Interviewer: The target is a putative pterin-4-alpha-carbinolamine dehydratase from bacteria: MMITEEEATTMTEPSNAESDDQPQNEGLTDDEVRAALGRLPGWQLRDGALRRRFEFADFAEAFAFMSRVAPLAEAANHHPDWSNSYNVVTVDLISHDAGTLTMRDTDLAAAIQRVA

The starting antibody Fv, numbered sequentially along its heavy (H:) and light (L:) chains, is: VH: EVQLLESGGGLVQPGGSLRLSCAASGFDFDDFLMSWVRQAPGKGLEWVSSIRSSTGNTYYADSVKGRFTISRDNSKNTLYLQMNSLRAEDTAVYYCARIAFYFVSSNSSEDVWGQGTTVTVSS VL: QAVLTQPASLSASPGASASLTCTLRSGLSVRGFSIYWYQQKPGSPPQYLLRYYSDSHKQQGSGVPSRFSGSKDASANAGILLISGLQSEDEADYYCMILHDRDEVFGGGTKLTVL

Modelled complex:
């Protein structure tokens, strides 16, 4: 049986009033953010976002990087606020609805780092 | 002290243009998402537009898309709103706002609003 | 359906408590949102009060009395602004806001009257 888009969307929604917490949607403490940054060289915390600037040899390499990130973001149902100028890609990760960092942000940052 | 000061409001005819400015001081302007929020006479608050510093990405309410352009000059700590094709329903007080996304124990973690500048679109 | 719904008005006595609600439309869960609260007095700009995501992730505006607090009622799908020990200067309009799909979405506001 194939899972429909509606069922898949439901599977990505955070847990609600059940006693089972959804750590991915819980805002990270300052200590948890600090620990995560220790594992994420090149990322910095600015205006509540995980931010990193990536510089490549040329536009083709920058675009290829963005093309590798796109399916990771889509699979995570979590998308960066990012831009590209020639050989530079600037990436901000934050959970906009939560208004703070969550594990979705730090997990995606780690995934992006592996394909850089 | 964190301050936001709007200017550039005034009386303009329908179809006209106006450019609003917001001078920011007392914080690292480059680090914040900045927004315009308006309030028509006797009405509630309505978000107009936002712009991020790092990526420069812009966001607009449907009511202003294609007519308004938000921009910022980080070297001058100034936020702008270019308003074209103005309509009577754009009549409002326009506020500049700094929206904080992060829970830190500092001045950087709270929102700040300016005093507003009045735009009146009338023939 | 409006994304955020606030009652248009609320009255309460001095010294009592007022509980201002900000209800999210169906399809959105209050648990996933930071709820921002602002106070506006006649002729003045809005003033930031506080925001609340959870008890571990909340922030009170500087100079905002501790009798103002935020919370959530998950069963009502609502953010809550509680004002205890009401004073006459608390008479104002109160707006909630969420960040949704990169938009800032305001509620319609509640006019609080202290009688």
């Amino acid at each position: 049986m194939m899972i429909t888009e509606e069922e898949a969307t439901t599977m990505t929604e955070p847990s609600n009033a059940e006693s089972d917490d959804q750590p991915q949607n819980e805002g990270l403490t300052d200590d948890e953010v600090r620990a995560a940054l220790g594992r994420l060289p090149g990322w910095q915390l600015r205006d509540g976002a995980l931010r990193r600037r990536f510089e490549f040899a040329d536009f083709a390499e920058a675009f290829a990087f963005m093309s590798r990130v796109a399916p990771l973001a889509e699979a995570a149902n979590h998308h960066p606020d990012w831009s590209n100028s020639y050989n530079v890609v600037t990436v901000d990760l934050i959970s906009h609805d939560a208004g703070t960092l969550t594990m979705r942000d730090t997990d995606l940052a780690a995934a992006i780092q592996r394909v850089a | 002290e964190v301050q936001l000061l709007e200017s550039g409001g005034g009386l303009v005819q329908p179809g006209g243009s106006l450019r609003l400015s917001c001078a920011a001081s007392g914080f690292d302007f480059d680090d914040f998402l900045m927004s315009w929020v308006r309030q028509a006479p006797g009405k509630g608050l309505e978000w107009v537009s936002s712009i991020r510093s790092s990526t420069g990405n812009t966001y607009y309410a449907d009511s202003v898309k294609g007519r308004f352009t938000i921009s910022r000059d980080n070297s001058k700590n100034t936020l702008y709103l270019q308003m074209n094709s103005l309509r009577a329903e754009d009549t409002a007080v326009y506020y500049c706002a700094r929206i904080a996304f992060y829970f830190v124990s500092s001045n950087s973690s709270e929102d700040v609003w300016g005093q507003g500048t009045t735009v009146t679109v009338s023939s | 359906q409006a994304v955020l719904t606030q009652p248009a008005s609320l009255s309460a006595s001095p010294g009592a408590s007022a509980s201002l609600t900000c209800t999210l439309r169906s399809g959105l869960s209050v648990r996933g949102f930071s709820i921002y609260w602002y106070q506006q007095k006649p002729g003045s700009p809005p003033q930031y009060l506080l925001r609340y995501y959870s008890d571990s992730h909340k922030q009170q505006g500087s100079g905002v009395p501790s009798r103002f607090s935020g919370s959530k009622d998950a069963s009502a799908n609502a953010g809550i602004l509680l004002i205890s020990g009401l004073q006459s200067e608390d008479e104002a309009d109160y707006y909630c806001m969420i960040l949704h799909d990169r938009d800032e979405v305001f509620g319609g506001g509640t006019k609080l009257t202290v009688l």

All structures and binding outcomes here are model predictions, not measurements.

What does H:T55N do?

Designer: H:T55 hydrogen-bonds to target D81 and rests against D81 and W82. The swap is strongly disfavored by the calculation, with no reliable placement for the antibody. Threonine's compact, branched shape may fit where asparagine's does not.

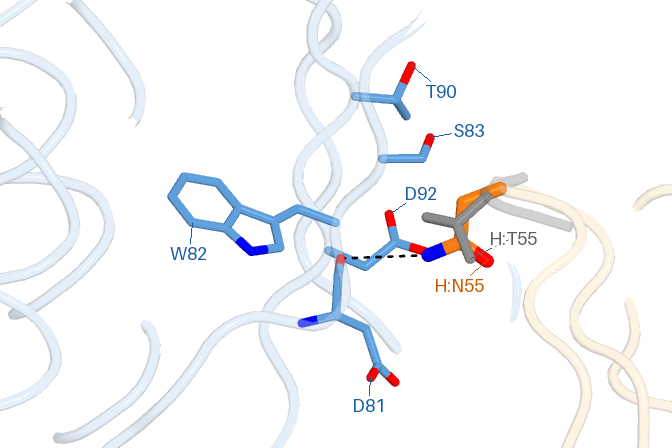
H:T55N near target D81 and W82, with the old side chain gray, the new one orange and target residues blue. In every panel, a dashed line is a polar contact in that particular model; the discussion ignores those that don't recur across predictions.

Interviewer: And L:R102W?

Designer: L:R102 hydrogen-bonds to the backbone of target H79 and lies against H96. Predicted affinity falls steeply. The pose is uncertain, but a rigid indole probably cannot replace arginine's flexible reach and charged tip.

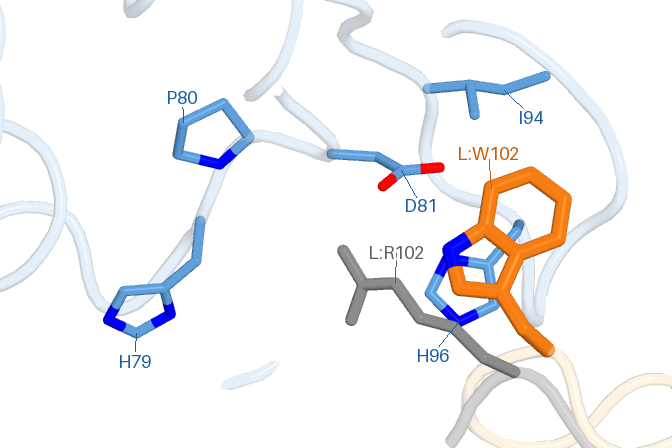
L:R102W beside target H79, D81 and H96.

Interviewer: What about L:R31G/L:S34A/L:H57V?

Designer: L:R31 grazes target A17, L:S34 bonds to the backbone of target D97 and A98, and L:H57 packs and hydrogen-bonds at target G27 and L28. The prediction is essentially unchanged, so the parent sequence stays. Glycine's backbone bonds to target D20, alanine keeps the D97 backbone bond, and valine meets target T29 and T100. New contacts may offset the lost hydrogen bonds.

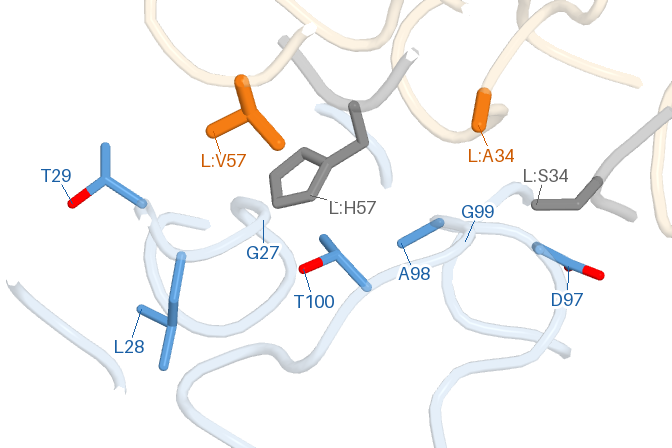
L:H57V and L:S34A with target G27, T29, D97 and T100.

Interviewer: How does L:H57S fare alone?

Designer: It removes the same histidine from target G27 and L28, and comes out behind in the prediction. No dependable pose emerges. Since valine is tolerated in combination, serine may simply offer too little packing surface.

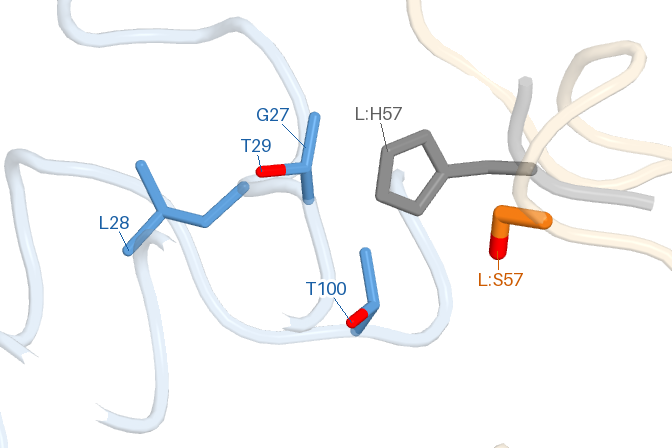
L:H57S near target G27 and L28.

Interviewer: And H:Y102N/L:Y53T?

Designer: H:Y102 hydrogen-bonds to target D30 and covers L45 and G48; L:Y53 bonds to the backbone of target N25 and leans on A98. This candidate is far less likely to bind, by the model, and cannot be placed confidently. Lost aromatic surface is a plausible cause, though neither swap is isolated.

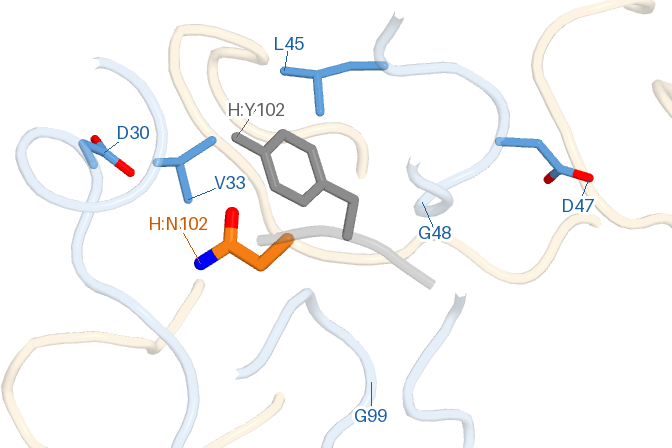
H:Y102N near target D30, L45 and G48.

Interviewer: What happens with H:S54G?

Designer: H:S54 hydrogen-bonds to target R51 and D92. Predicted affinity rises, and this becomes the parent sequence. Glycine only brushes R51, while H:T55 settles against target D92. Target D81 trades hydrogen bonds from H:T55 and H:N57 for a salt bridge with L:R102. Glycine may let the loop seat more comfortably.

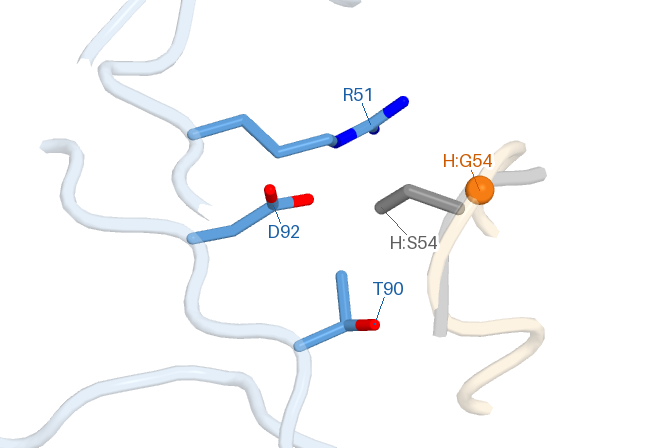
H:S54G beside target R51 and D92.

Interviewer: And H:L33Y/L:S54T/L:L99M?

Designer: H:L33 bonds through its backbone to target D47, L:S54 has no lasting contact, and L:L99 skims target H96 and D97. The candidate is favored by the calculation, so all three swaps carry forward. Their contacts hardly change, and L:H57 loses its packing with target L28, so the contacts do not explain the gain.

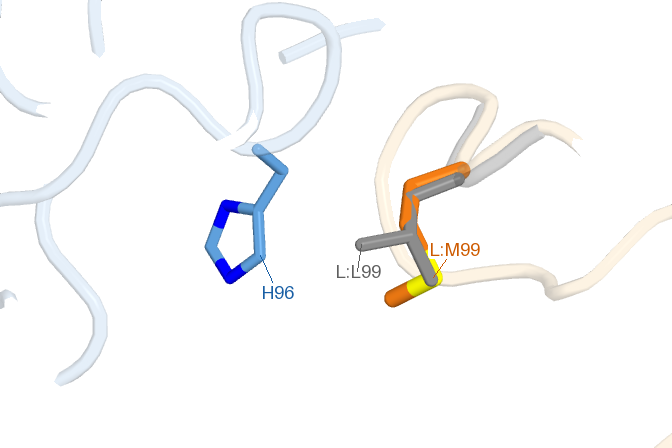
L:L99M near target H96, with the old binder laid onto the new pose.

Interviewer: What about H:S106Y/L:G32D?

Designer: H:S106 has no stable partner, and L:G32 sits lightly by target D97 and A98. The pair comes out ahead in the prediction and joins the parent sequence. The tyrosine stays unengaged, but the aspartate meets target Q24 and bonds to its backbone. L:R31 gains target D21 and Q22, and H:S105 bonds to target D30. The wider footprint may help, though neither swap can take sole credit.

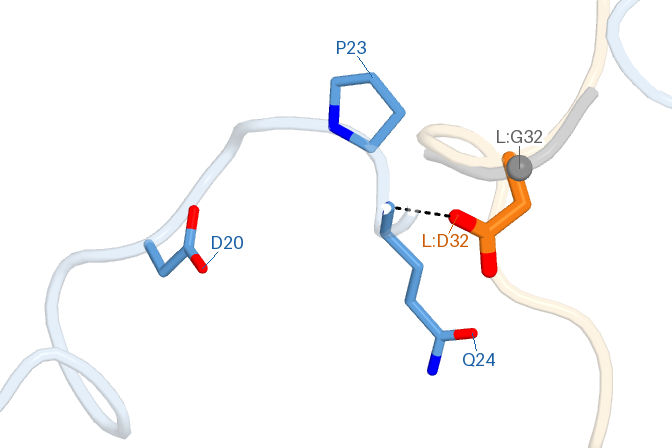
L:G32D near target D20, P23 and Q24.

Interviewer: How about H:F101Y?

Designer: H:F101 lies against target I94 and G99. Predicted affinity holds about level, and the swap is not kept. Tyrosine preserves that packing and adds a hydrogen bond to target H96, which perhaps only repays the cost of stripping water from the hydroxyl.

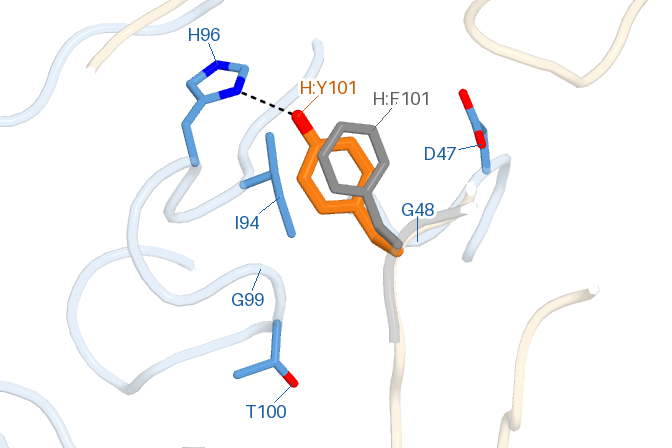
H:F101Y among target I94, H96 and G99.

Interviewer: And H:Y33L/H:F103Y/L:H57E?

Designer: H:Y33 bonds to target D47, H:F103 rests on target L101, and L:H57 contacts target G27, L28 and T100. The candidate falls far behind in the prediction. Leucine loses the D47 bond, tyrosine makes only glancing contacts, and glutamate bonds to T100 without histidine's packing. Looser packing may be responsible, but the blame cannot be divided.

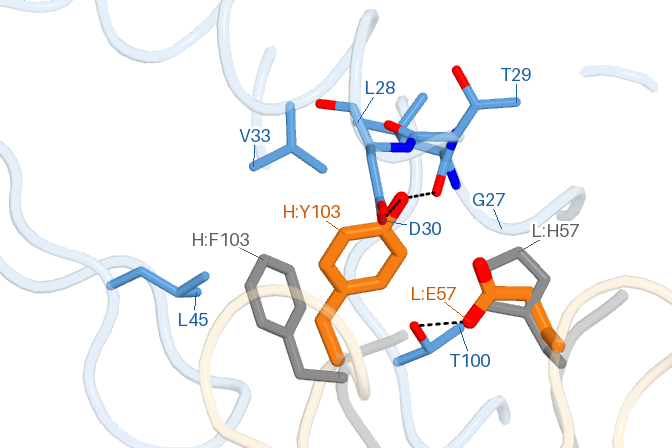
H:F103Y and L:H57E with target G27, L28, T100 and L101.

Interviewer: What does H:D31N/H:R52L/H:V104I do?

Designer: H:D31 forms a salt bridge with target R46, H:R52 forms them with target D47 and D92, and H:V104 touches target D30. Predicted affinity drops sharply. Asparagine hydrogen-bonds to R46, leucine still rests on target D81, and isoleucine adds target V33. Those salt bridges are gone, and extra nonpolar contact apparently cannot replace them.

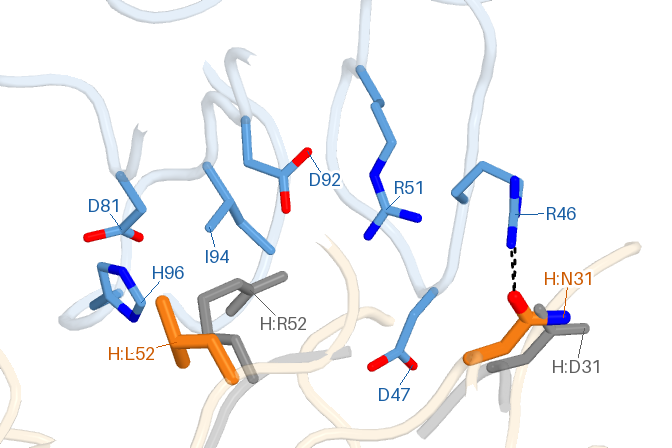
H:R52L and H:D31N near target R46, D47, D81 and D92.

Interviewer: And H:S53I/L:R51H/L:T54P?

Designer: H:S53 hydrogen-bonds to target D47 and R51, framework residue L:R51 grazes target G99, and L:T54 now rests on target P23. The calculation strongly disfavors this candidate. None of the new residues holds a contact, the pose shifts, and H:R52 loses its bridge to D47. Isoleucine may disrupt that polar network, although proline could also distort its own loop.

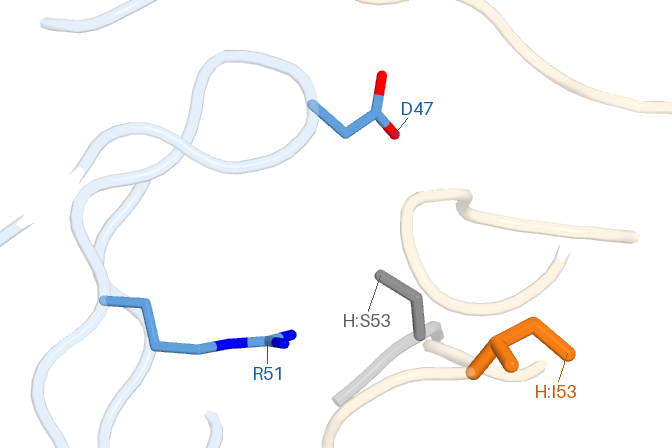
H:S53I beside target D47 and R51.

Interviewer: What about H:V104S/H:E110D/L:D32G?

Designer: H:V104 touches target D30, H:E110 has no regular partner, and L:D32 holds target Q24. This candidate is more likely to bind, by the model, and becomes the parent sequence. Serine and the restored glycine make faint contacts, and H:D110 makes no steady one. Elsewhere, H:D31 bonds to the backbone of target D47, H:F101 reaches target H96 and H:Y102 reaches target T100. The H3 loop may settle better, and the Q24 contact appears dispensable.

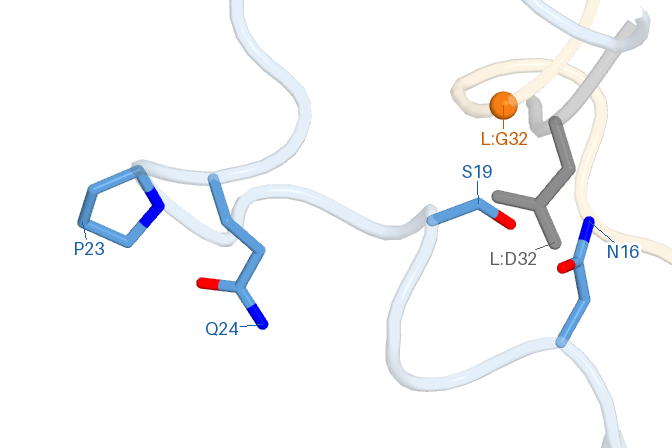
L:D32G near target P23 and Q24.

Interviewer: And H:F103Y/L:R31G/L:G32R?

Designer: H:F103 now nestles among target D30, V33, L45, G48 and L101. L:R31 pairs with target D21, and L:G32 skims target D97 and A98. Predicted affinity falls. The new arginine forms a salt bridge with D97, but the D21 bridge disappears and tyrosine packs only against L45. Its hydroxyl may suit this largely nonpolar patch poorly.

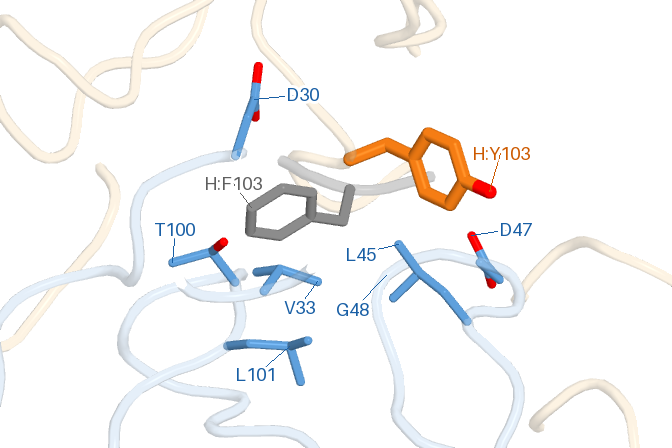
H:F103Y among target V33, L45 and L101.

Interviewer: How does H:T55G/H:F103Y/L:F33Y fare?

Designer: H:T55 lies against target W82, T90 and D92, H:F103 fills that same patch, and L:F33 rests on target D97. The candidate comes out behind in the prediction. Glycine keeps only a backbone bond to target S83, H:Y103 packs only against target G48, and L:Y33 retains D97. Lost packing at either heavy-chain position could explain it.

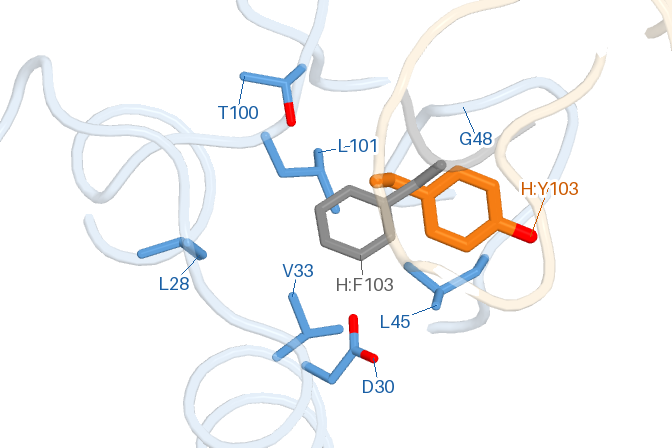
H:F103Y near target L45, G48 and L101.

Interviewer: And H:S53Y/H:S104H/L:H57N?

Designer: H:S53 bonds to target D47 and R51, H:S104 brushes target D47 and G48, and L:H57 contacts target G27, L28 and T100. Binding becomes much less likely, by the model, with no trustworthy pose. Rings replacing serines may crowd the interface, and losing the histidine may contribute.

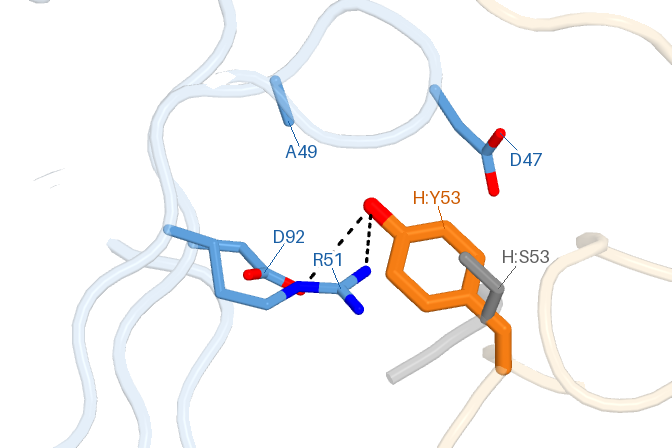
H:S53Y near target D47, R51 and D92.

Interviewer: Which candidate ranks best overall?

Designer: The one carrying H:L33Y/H:S54G/H:V104S/H:S106Y/H:E110D/L:S54T/L:L99M comes out far ahead of the start in the prediction, with a confidently modelled interface: VH: EVQLLESGGGLVQPGGSLRLSCAASGFDFDDFYMSWVRQAPGKGLEWVSSIRSGTGNTYYADSVKGRFTISRDNSKNTLYLQMNSLRAEDTAVYYCARIAFYFSSYNSSDDVWGQGTTVTVSS VL: QAVLTQPASLSASPGASASLTCTLRSGLSVRGFSIYWYQQKPGSPPQYLLRYYTDSHKQQGSGVPSRFSGSKDASANAGILLISGLQSEDEADYYCMIMHDRDEVFGGGTKLTVL

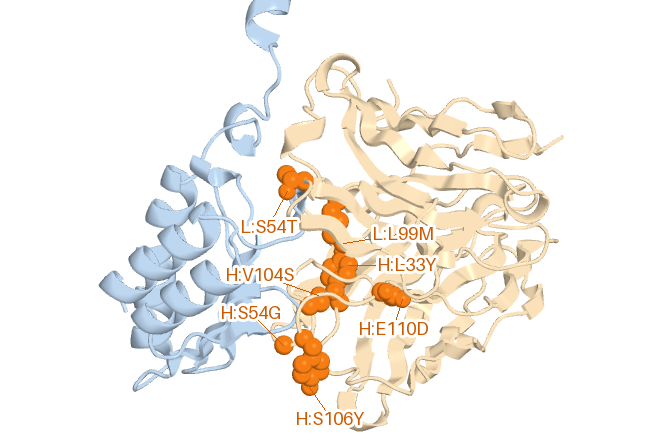
The final complex, with the target pale blue, the binder pale orange and side chains that differ from the start as orange spheres.

Interviewer: What does this target want from a binder?

Designer: The predictions favor matched charges around aromatic packing. H:D31 pairs with target R46, H:R52 with target D47 and D92, and L:R102 with target D81. H:F101, H:Y102 and H:F103 supply the rings, with H:F103 against target V33, L45 and L101. In the H2 loop, small residues are preferred: polar H:S53, flexible H:G54 and branched H:T55. On the light chain, L:S34, L:Y53 and L:H57 hydrogen-bond to the target's backbone.

Single swaps argue against asparagine at H:55, tryptophan at L:102 and serine at L:57, while tyrosine is tolerated at H:101. With less certainty, because those swaps come in groups, the predictions also favor keeping the heavy-chain salt bridges and avoiding bulk at H:53 or a hydroxyl at H:103.